Researcher: An arginine on a loop marks this site on a bacterial YCII-related domain-containing protein, beside a helical stretch of charged and hydrophobic residues. The binder is an antibody Fv.

Target: MYIIILTYQKDLSEVEKHLEAHRAYLDKHYASGHFIASGAQVPRVGGIILCKAGSRGEVEAIIAQDPFYQHQIATYQVIDFTPTKFSEEFGKVLS

Starting design: VH: EVKLQESGGGLVQPGGSLKLSCATSGFKFKYYDMYWVRQTPEKRLEWVAYIESYNGNPYYPDTVKGRFTISRDNAKNTLYLQMSRLKSEDTAMYYCARELTNPILKYWGQGTTVTVSS VL: DIVLTQSPSSLSASLGDTITITCHASQNIDLFLSWYQQKPGNIPKLLIYKASNLATGVPSRFSGSGSGTGFTLTISSLQPEDIATYYCQQDYGTPITFGGGTKLEIK

Co-folded model of the target and the binder:
């Protein structure tokens, strides 16, 4: 499982210009099962995406499709995370 | 061009019910959190409700929780506010608003007036 | 709830003046404060977001500053069209809350 941390590099007015394309990209990857959850950070400095993928290379390919990546709206940090403890409901997501 | 248009306001007695609508165009409605904000006769602005874009989760302040229900119809690009057990302090101009990015409110409708009096 | 206290509640000034309006938050809200202008008979208009960023189309004589609990809106070279009520709003916590407003009038 991967945690993708986005940090905005541009003003929110620039973020707005690409927001619909970014949300369509999220829809695509929710439909494929790659994305588990996503949301804004608090405070609002960027976002987080929880991702299921087979490798780091696959995650990087998924990121490359993001309009925020393509227009340099955000930088991306990828953390490889293997859950060793989790709630019963979260275990259903991992399988 | 982002457009928001409220309707459904009017005069209602205390304890009554009213349903507000906000018709939207010029953006992909399903992608945005949507807000109701009211302005009292004393010109105070109060957040009334918001509804999340993807999962449709509603949020309310304690002042209206249990009496008001926000909902959305993504197929019709329309936001709703069902108001019940109305009180005189609910008298206000009701605006719908769209986030710039959550929850900075850049786009506002013209408002619809709700008057609660006996 | 995070309480925003605006000061003053009303203000009378002359054309060409520089004026300041303050907004105090009951807890640290970082930079998550916006300013709105509402001219008489009009809807609220976003002026400033994230404490200091001008919204598109807002004249540069408007500026915002502050962080944490203390925030300021400054209007330089006051113009007749600046007659309005000004509101601060925080988006750090839920519920989002507004200040009580500052009514600006021209002498």
């Amino acid at each position: 499982m991967y945690i993708i941390i986005l940090t905005y590099q541009k003003d929110l007015s620039e973020v707005e210009k690409h927001l619909e394309a970014h949300r369509a990209y999220l829809d695509k990857h929710y439909a494929s099962g790659h994305f588990i959850a996503s949301g804004a950070q608090v405070p609002r400095v960027g976002g987080i995406i929880l991702c299921k993928a087979g490798s780091r290379g696959e995650v990087e390919a998924i990121i490359a499709q993001d309009p925020f990546y393509q227009h340099q709206i955000a930088t991306y940090q990828v953390i490889d995370f293997t859950p060793t403890k989790f709630s019963e409901e979260f275990g259903k997501v991992l399988s | 061009e982002v457009k928001l248009q409220e309707s459904g306001g009017g005069l209602v007695q205390p304890g009554g019910s009213l349903k507000l609508s906000c018709a939207t165009s010029g953006f992909k409605f399903k992608y945005y959190d949507m807000y109701w904000v009211r302005q009292t006769p004393e010109k105070r602005l109060e957040w009334v409700a918001y509804i999340e874009s993807y999962n449709g989760n509603p949020y309310y302040p304690d002042t209206v929780k249990g009496r008001f229900t926000i909902s959305r119809d993504n197929a019709k690009n329309t936001l709703y506010l069902q108001m019940s057990r109305l009180k005189s302090e609910d008298t206000a101009m009701y605006y719908c608003a769209r986030e710039l990015t959550n929850p900075i409110l850049k786009y506002w409708g013209q408002g619809t007036t709700v008057t609660v009096s006996s | 709830d995070i309480v925003l206290t605006q000061s003053p509640s009303s203000l009378s000034a002359s054309l060409g003046d520089t004026i300041t309006i303050t907004c105090h938050a009951s807890q640290n809200i970082d930079l998550f404060l916006s300013w709105y202008q509402q001219k008489p008979g009009n809807i609220p208009k976003l002026l400033i977001y994230k404490a200091s960023n001008l919204a598109t189309g807002v004249p540069s004589r408007f500026s915002g500053s502050g962080s944490g609990t203390g925030f300021t809106l400054t209007i330089s070279s006051l113009q007749p069209e600046d007659i309005a009520t000004y509101y601060c709003q925080q988006d750090y916590g839920t519920p989002i809350t507004f200040g009580g407003g500052t009514k600006l009038e021209i002498k």

Modeller: Every structure and binding outcome here comes from computation, not measurement. Numbering runs sequentially along each chain; H: and L: mark the heavy and light chains, and target residues have no prefix. The loop arginine is Arg44. Each variant is compared with the reference, the best design so far.

Researcher: H:Leu100 rests against Glu16, and H:Asn102 makes a backbone hydrogen bond with Arg44. What is the predicted consequence of H:L100V + H:N102L?

Modeller: Improvement. H:Val100 meets Leu12 and Glu16, H:Leu102 lies against Arg44, and H:Thr101 gains contacts with Tyr8, Val15 and Leu19. Together the substitutions probably seat the loop better on this hydrophobic patch. Both carry forward.

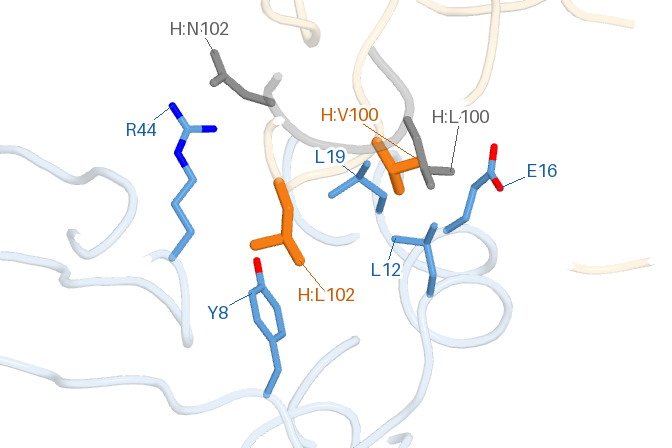
H:L100V + H:N102L near Tyr8, Leu12, Glu16, Leu19 and Arg44, with old side chains gray, new ones orange and target residues blue. Here and below, any dashes link polar atoms that lie close in one sampled model; the text goes by what most predictions agree on, which may be fewer bonds.

Researcher: H:Tyr31 lies across Glu20, Arg23 and Ala24 and hydrogen-bonds to Asp27; H:Val100 touches Leu12 and Glu16. Does H:Y31W + H:V100L show enhanced predicted affinity?

Modeller: No, greatly diminished, and no reliable pose emerges. Tryptophan is bulkier and lacks tyrosine's hydroxyl, while restoring leucine may unseat the loop. Either could be responsible.

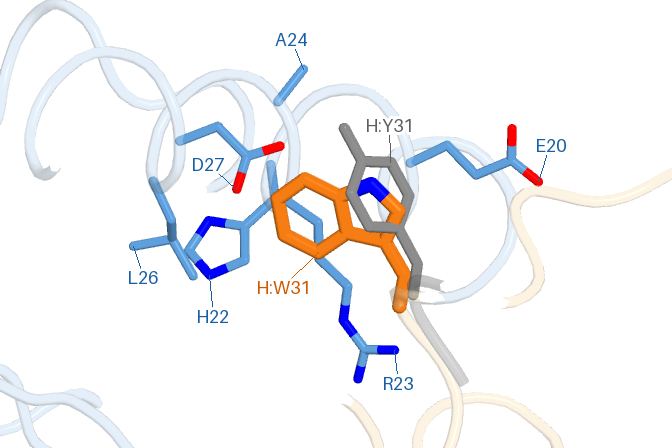
H:Y31W laid onto the earlier pose, near Glu20, Arg23, Ala24 and Asp27.

Researcher: H:Tyr32 touches Leu19 and hydrogen-bonds to Glu20; L:Phe32 covers Pro43, Arg44 and Val45. Report the expected outcome of H:Y32E + L:F32Y.

Modeller: Likely severely impaired, with the binder's placement uncertain. Glutamate may be repelled by Glu20, though the added light-chain hydroxyl could also contribute.

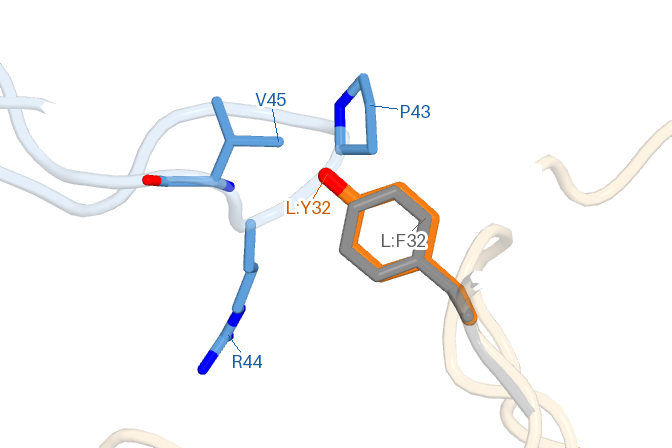
L:F32Y laid onto the earlier pose, beside Pro43, Arg44 and Val45.

Researcher: H:Thr101 hydrogen-bonds to Tyr8 and touches Val15 and Leu19; L:Asp30 has no stable contact. Does H:T101V + L:D30E cost any predicted binding?

Modeller: No, it is predicted to gain. H:Val101 sits against Tyr8 and Val15 and makes a backbone hydrogen bond with Arg44, while L:Glu30 grazes Pro43. H:Ile104 loses Leu12, and L:Phe32 loses Arg44. Valine, shaped like threonine but nonpolar, may suit this patch better. Both substitutions stay.

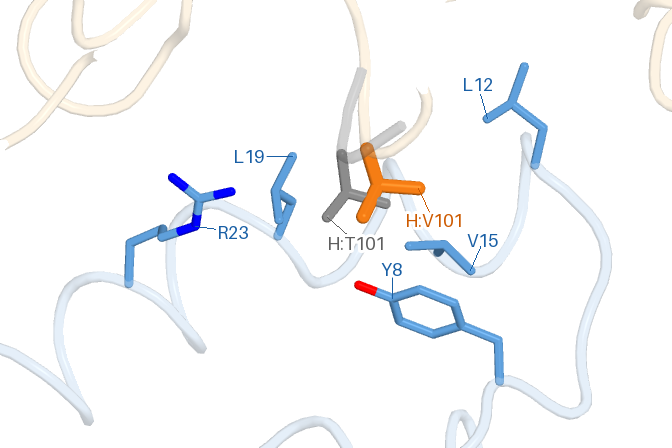
H:T101V among Tyr8, Leu12, Val15, Leu19 and Arg23.

Researcher: Neither H:Ser53 nor H:Asn55 consistently touches the target. Compared with the reference, does H:S53D + H:N55S improve binding?

Modeller: No, predicted binding is on a par, so the reference stands. H:Asp53 forms a salt bridge with Arg23, and H:Ser55 stays clear. The cost of stripping water from the charges may offset their attraction.

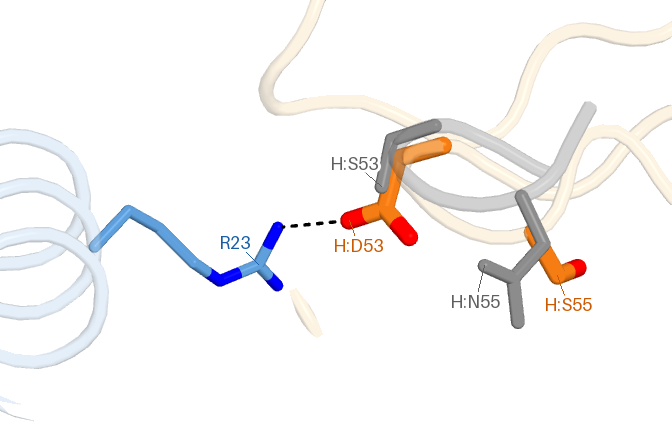
H:S53D + H:N55S with Arg23.

Researcher: H:Lys28 makes a backbone hydrogen bond with Glu20, H:Tyr32 contacts Leu19 and Glu20, and H:Tyr50 hydrogen-bonds to Arg44. Briefly, what is predicted for H:K28H + H:Y32M + H:Y50Q?

Modeller: Steep decline, without a dependable pose. Removing both hydrogen-bonding tyrosines is a plausible cause, but the effects cannot be separated.

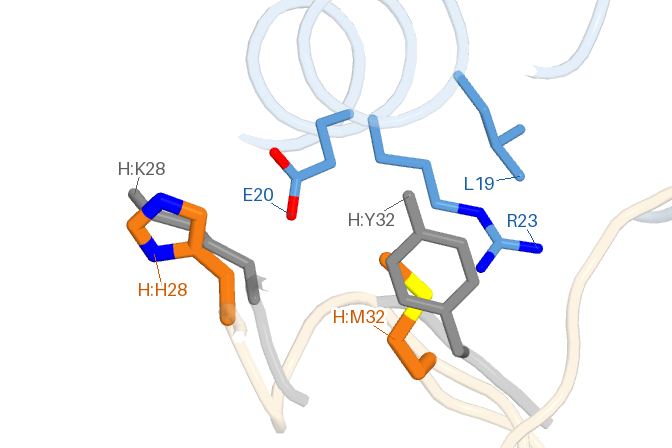
H:Y32M + H:K28H near Leu19, Glu20 and Arg23.

Researcher: H:Asn57 and L:Asp91 make no lasting target contact. Does H:N57K + L:D91G show enhanced predicted affinity?

Modeller: Yes, enhanced, and both carry forward. Neither new residue engages the target; L:Phe32 regains Arg44, while H:Val100 loses Glu16. These contacts do not clearly explain the gain.

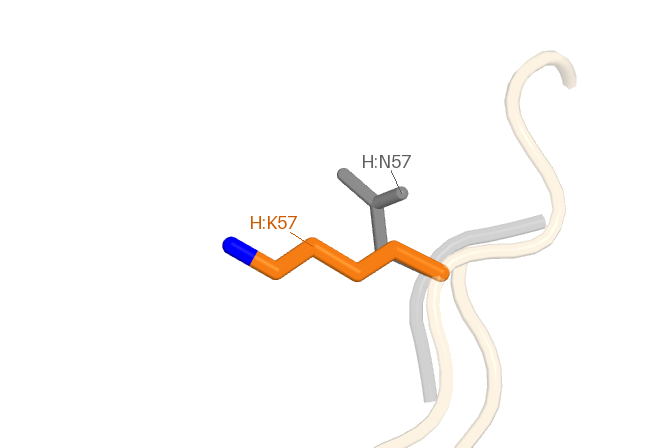
H:N57K, with no target residue close enough to draw.

Researcher: H:Tyr32 contacts Leu19 and Glu20, H:Tyr50 now just brushes Arg44, and L:Phe32 covers Pro43 through Val45. What is expected of H:Y32R + H:Y50W + L:F32V?

Modeller: Likely badly impaired, with no trustworthy pose. Arginine could in principle pair with Glu20, but that may not replace the packing of the lost rings, and tryptophan may crowd Arg44.

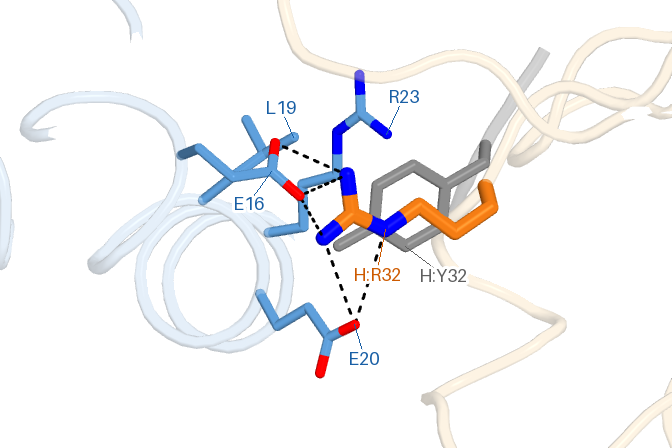
H:Y32R near Glu16, Leu19, Glu20 and Arg23.

Researcher: H:Phe27 grazes Glu20. L:Tyr49, in the framework, rests on Leu12 and hydrogen-bonds to its backbone. Does H:F27L + L:Y49D cost anything?

Modeller: Yes, much predicted binding is lost, and the pose is unresolved. Aspartate is probably too short and polar to cover Leu12, and replacing H:Phe27 may also disturb its own loop.

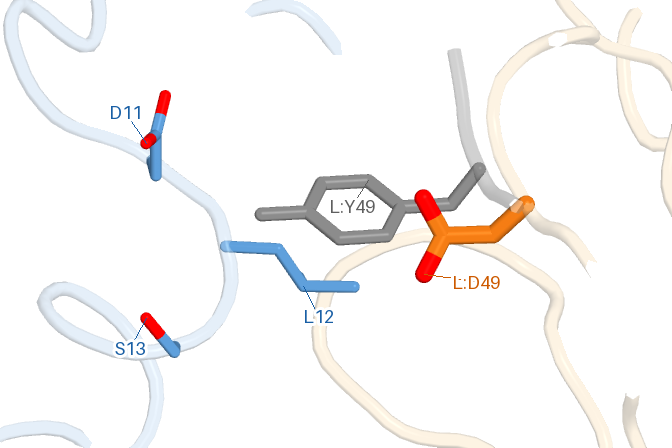
L:Y49D beside Asp11, Leu12 and Ser13.

Researcher: H:Val101 contacts Tyr8, Val15, Leu19 and Arg44; H:Tyr107 lies against Glu16 and hydrogen-bonds to it. Does H:V101A + H:Y107P improve on the reference?

Modeller: No, predicted binding declines sharply, leaving no convincing pose. Alanine probably underfills the hydrophobic patch, while proline removes the hydroxyl and constrains the backbone.

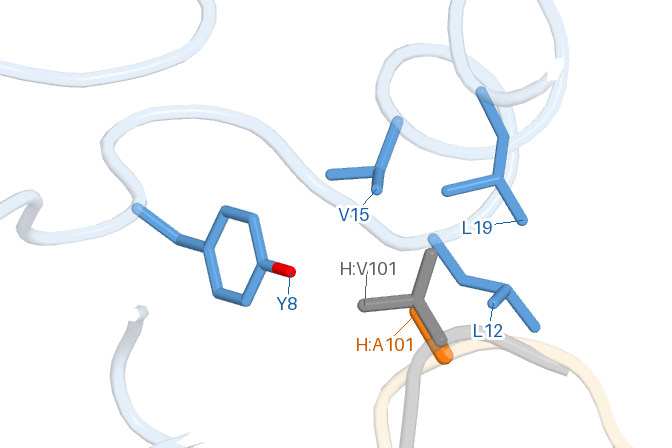
H:V101A among Tyr8, Leu12, Val15 and Leu19.

Researcher: H:Ser53 now brushes Arg23, L:Thr94 brushes Arg44, and L:Pro95 has no stable contact. What is predicted for H:S53D + L:T94N + L:P95Y?

Modeller: Improvement. H:Asp53 bridges to Arg23, L:Asn94 grazes Val42, and L:Tyr95 stays clear. H:Tyr31 gains packing against Asp27, H:Tyr50 hydrogen-bonds to Arg44, and H:Val100 regains Glu16. The same salt bridge brings no net gain alongside H:N55S, so the light-chain substitutions or the changed background probably matter. All three stay.

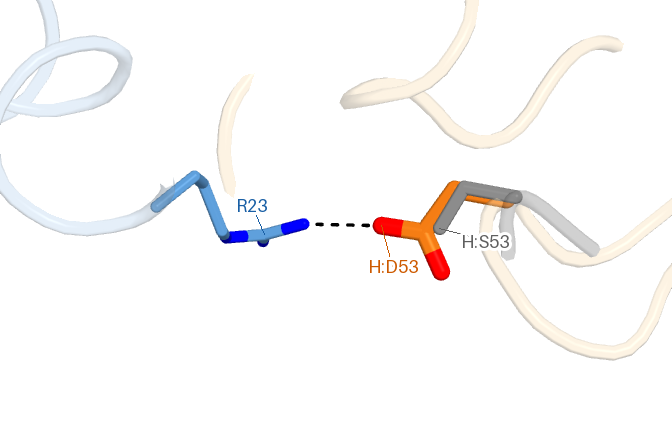
H:S53D beside Arg23.

Researcher: H:Lys28 has its backbone bond with Glu20, and H:Glu99 forms a salt bridge with Arg44. Does H:K28T + H:E99G enhance predicted affinity?

Modeller: No, it is greatly diminished. H:Thr28 adds a hydrogen bond to Glu20, but H:Gly99 loses the bridge. H:Glu52 pairs with Arg44 instead, while H:Tyr50 loses its bond there and H:Leu102 leaves Leu12. Removing the charge and loosening the loop with glycine is the likelier cause.

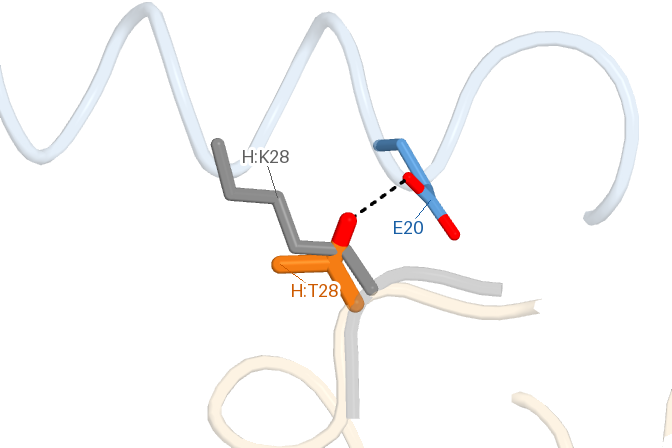
H:K28T beside Glu20.

Researcher: H:Glu99 pairs with Arg44, H:Pro103 lies against it, and L:Tyr92 rests on Pro43. Report the expected outcome of H:E99D + H:P103H + L:Y92L.

Modeller: Likely severely impaired. H:His103 hydrogen-bonds to Arg44 and L:Leu92 keeps Pro43, but H:Asp99 makes no stable contact, and H:Val101 loses its backbone bond with Arg44. Aspartate seems too short despite its matching charge, and losing proline may reshape the loop.

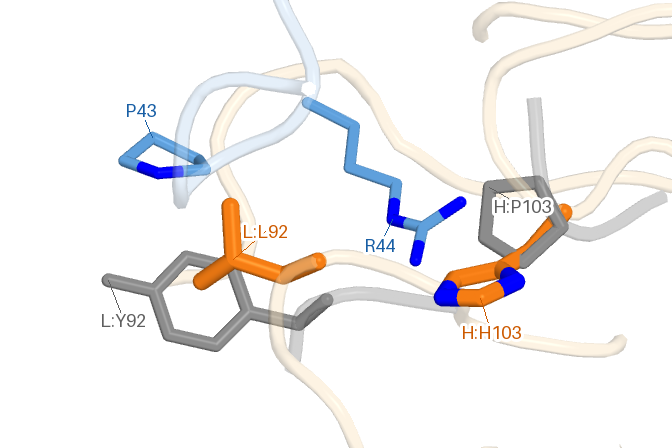
L:Y92L + H:P103H near Pro43 and Arg44.

Researcher: With H:Lys28 bonded to Glu20 and H:Pro103 against Arg44, does H:K28T + H:P103L cost anything?

Modeller: Yes, predicted binding drops. H:Thr28 adds its Glu20 bond and H:Leu103 still touches Arg44. Although L:Asn94 gains a bond to Arg44, that arginine loses its H:Asp33 salt bridge and H:Val101 backbone bond, and H:Tyr54 loses its bond to Asp27. Proline's rigidity may organize this network.

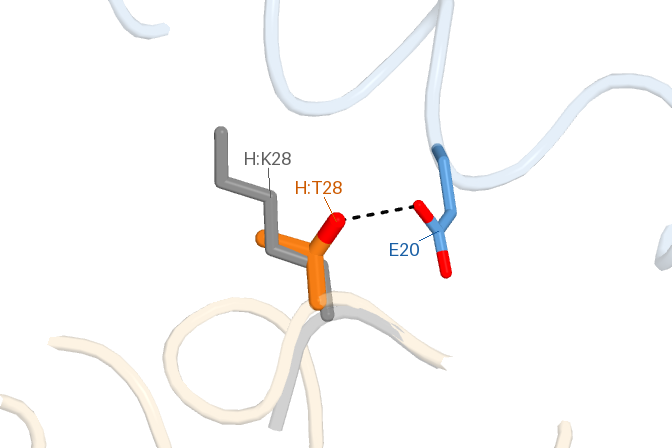
H:K28T with Glu20.

Researcher: H:Lys28 bonds to Glu20, while L:Asn53 has no steady partner. Does H:K28T + L:N53S improve on the reference?

Modeller: No, predicted binding is on a par, and neither is kept. H:Thr28 again adds its bond, L:Ser53 stays clear, and H:Tyr31 loses packing against Asp27. Threonine looks roughly neutral, which points to its companion substitutions in the earlier declines.

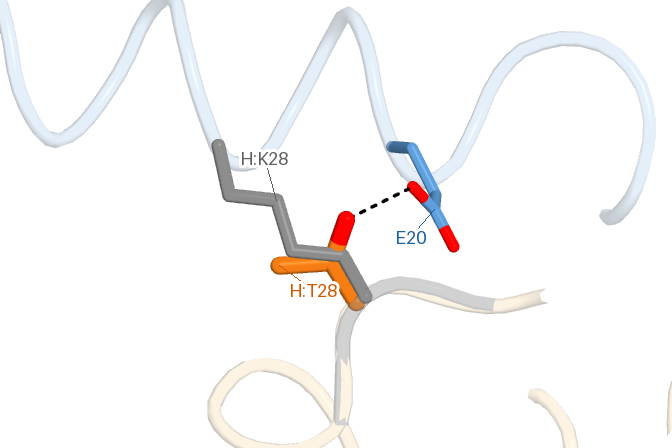
H:K28T next to Glu20.

Researcher: H:Tyr54 hydrogen-bonds to Asp27, and H:Val101 sits against Tyr8, Val15 and Leu19. Briefly, what is predicted for H:Y54Q + H:V101M?

Modeller: Steep decline. H:Met101 keeps valine's contacts and reaches Phe68, but H:Gln54 only skims Asp27, H:Tyr50 loses its Arg44 bond, and H:Leu102 leaves Leu12. Methionine may displace the loop, and the lost Asp27 bond may also matter.

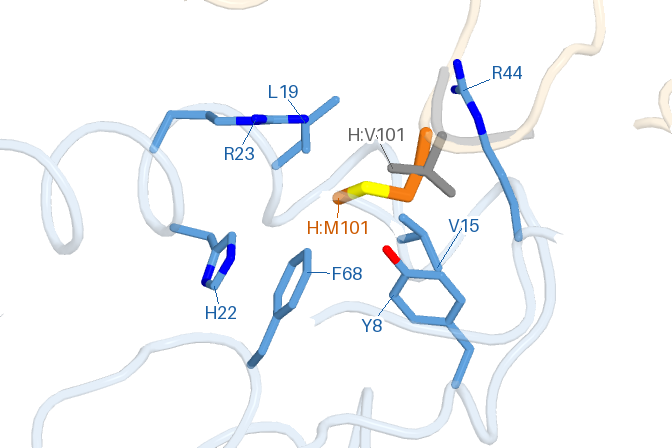
H:V101M among Tyr8, Val15, Leu19, Arg44 and Phe68.

Researcher: Which design is best overall?

Modeller: The one carrying H:S53D + H:N57K + H:L100V + H:T101V + H:N102L + L:D30E + L:D91G + L:T94N + L:P95Y. Its predicted binding is far better than the starting design's, and its interface is modelled with confidence.

Final design: VH: EVKLQESGGGLVQPGGSLKLSCATSGFKFKYYDMYWVRQTPEKRLEWVAYIEDYNGKPYYPDTVKGRFTISRDNAKNTLYLQMSRLKSEDTAMYYCAREVVLPILKYWGQGTTVTVSS VL: DIVLTQSPSSLSASLGDTITITCHASQNIELFLSWYQQKPGNIPKLLIYKASNLATGVPSRFSGSGSGTGFTLTISSLQPEDIATYYCQQGYGNYITFGGGTKLEIK

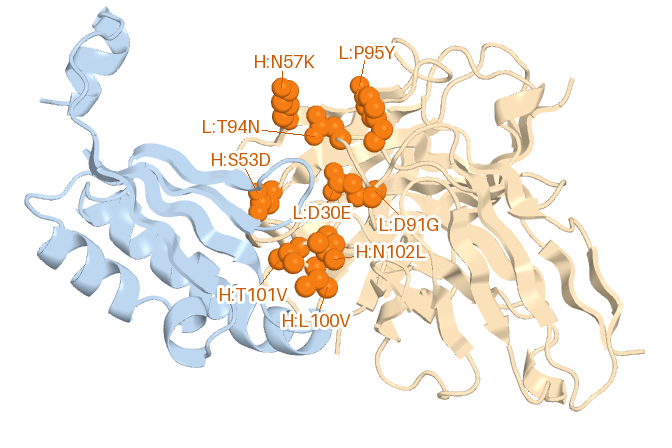
The whole final complex, with the target pale blue, the binder pale orange and side chains that differ from the start as orange spheres.

Researcher: What does this target want from a binder?

Modeller: The predictions favor a hydrophobic heavy-chain loop, with H:Val100, H:Val101 and H:Leu102 covering Tyr8, Leu12, Val15 and Leu19. Around Arg44 they favor the acids H:Asp33 and H:Glu99, a hydrogen bond from H:Tyr50, and packing from H:Pro103 and L:Phe32.

Along the helical stretch, H:Arg98 and H:Lys106 pair with Glu16, and H:Asp53 with Arg23. Tyrosines supply packing and hydrogen bonds: H:Tyr31 and H:Tyr54 at Asp27, H:Tyr32 at Glu20, H:Tyr107 at Glu16, and L:Tyr49 at Leu12.

The predictions disfavor variants that replace those tyrosines, shorten H:Glu99, remove H:Pro103, or put a smaller or longer side chain in place of H:Val101. Because the substitutions come in groups, each preference is an inference. Overall, they favor preserving this network over adding a contact at its expense.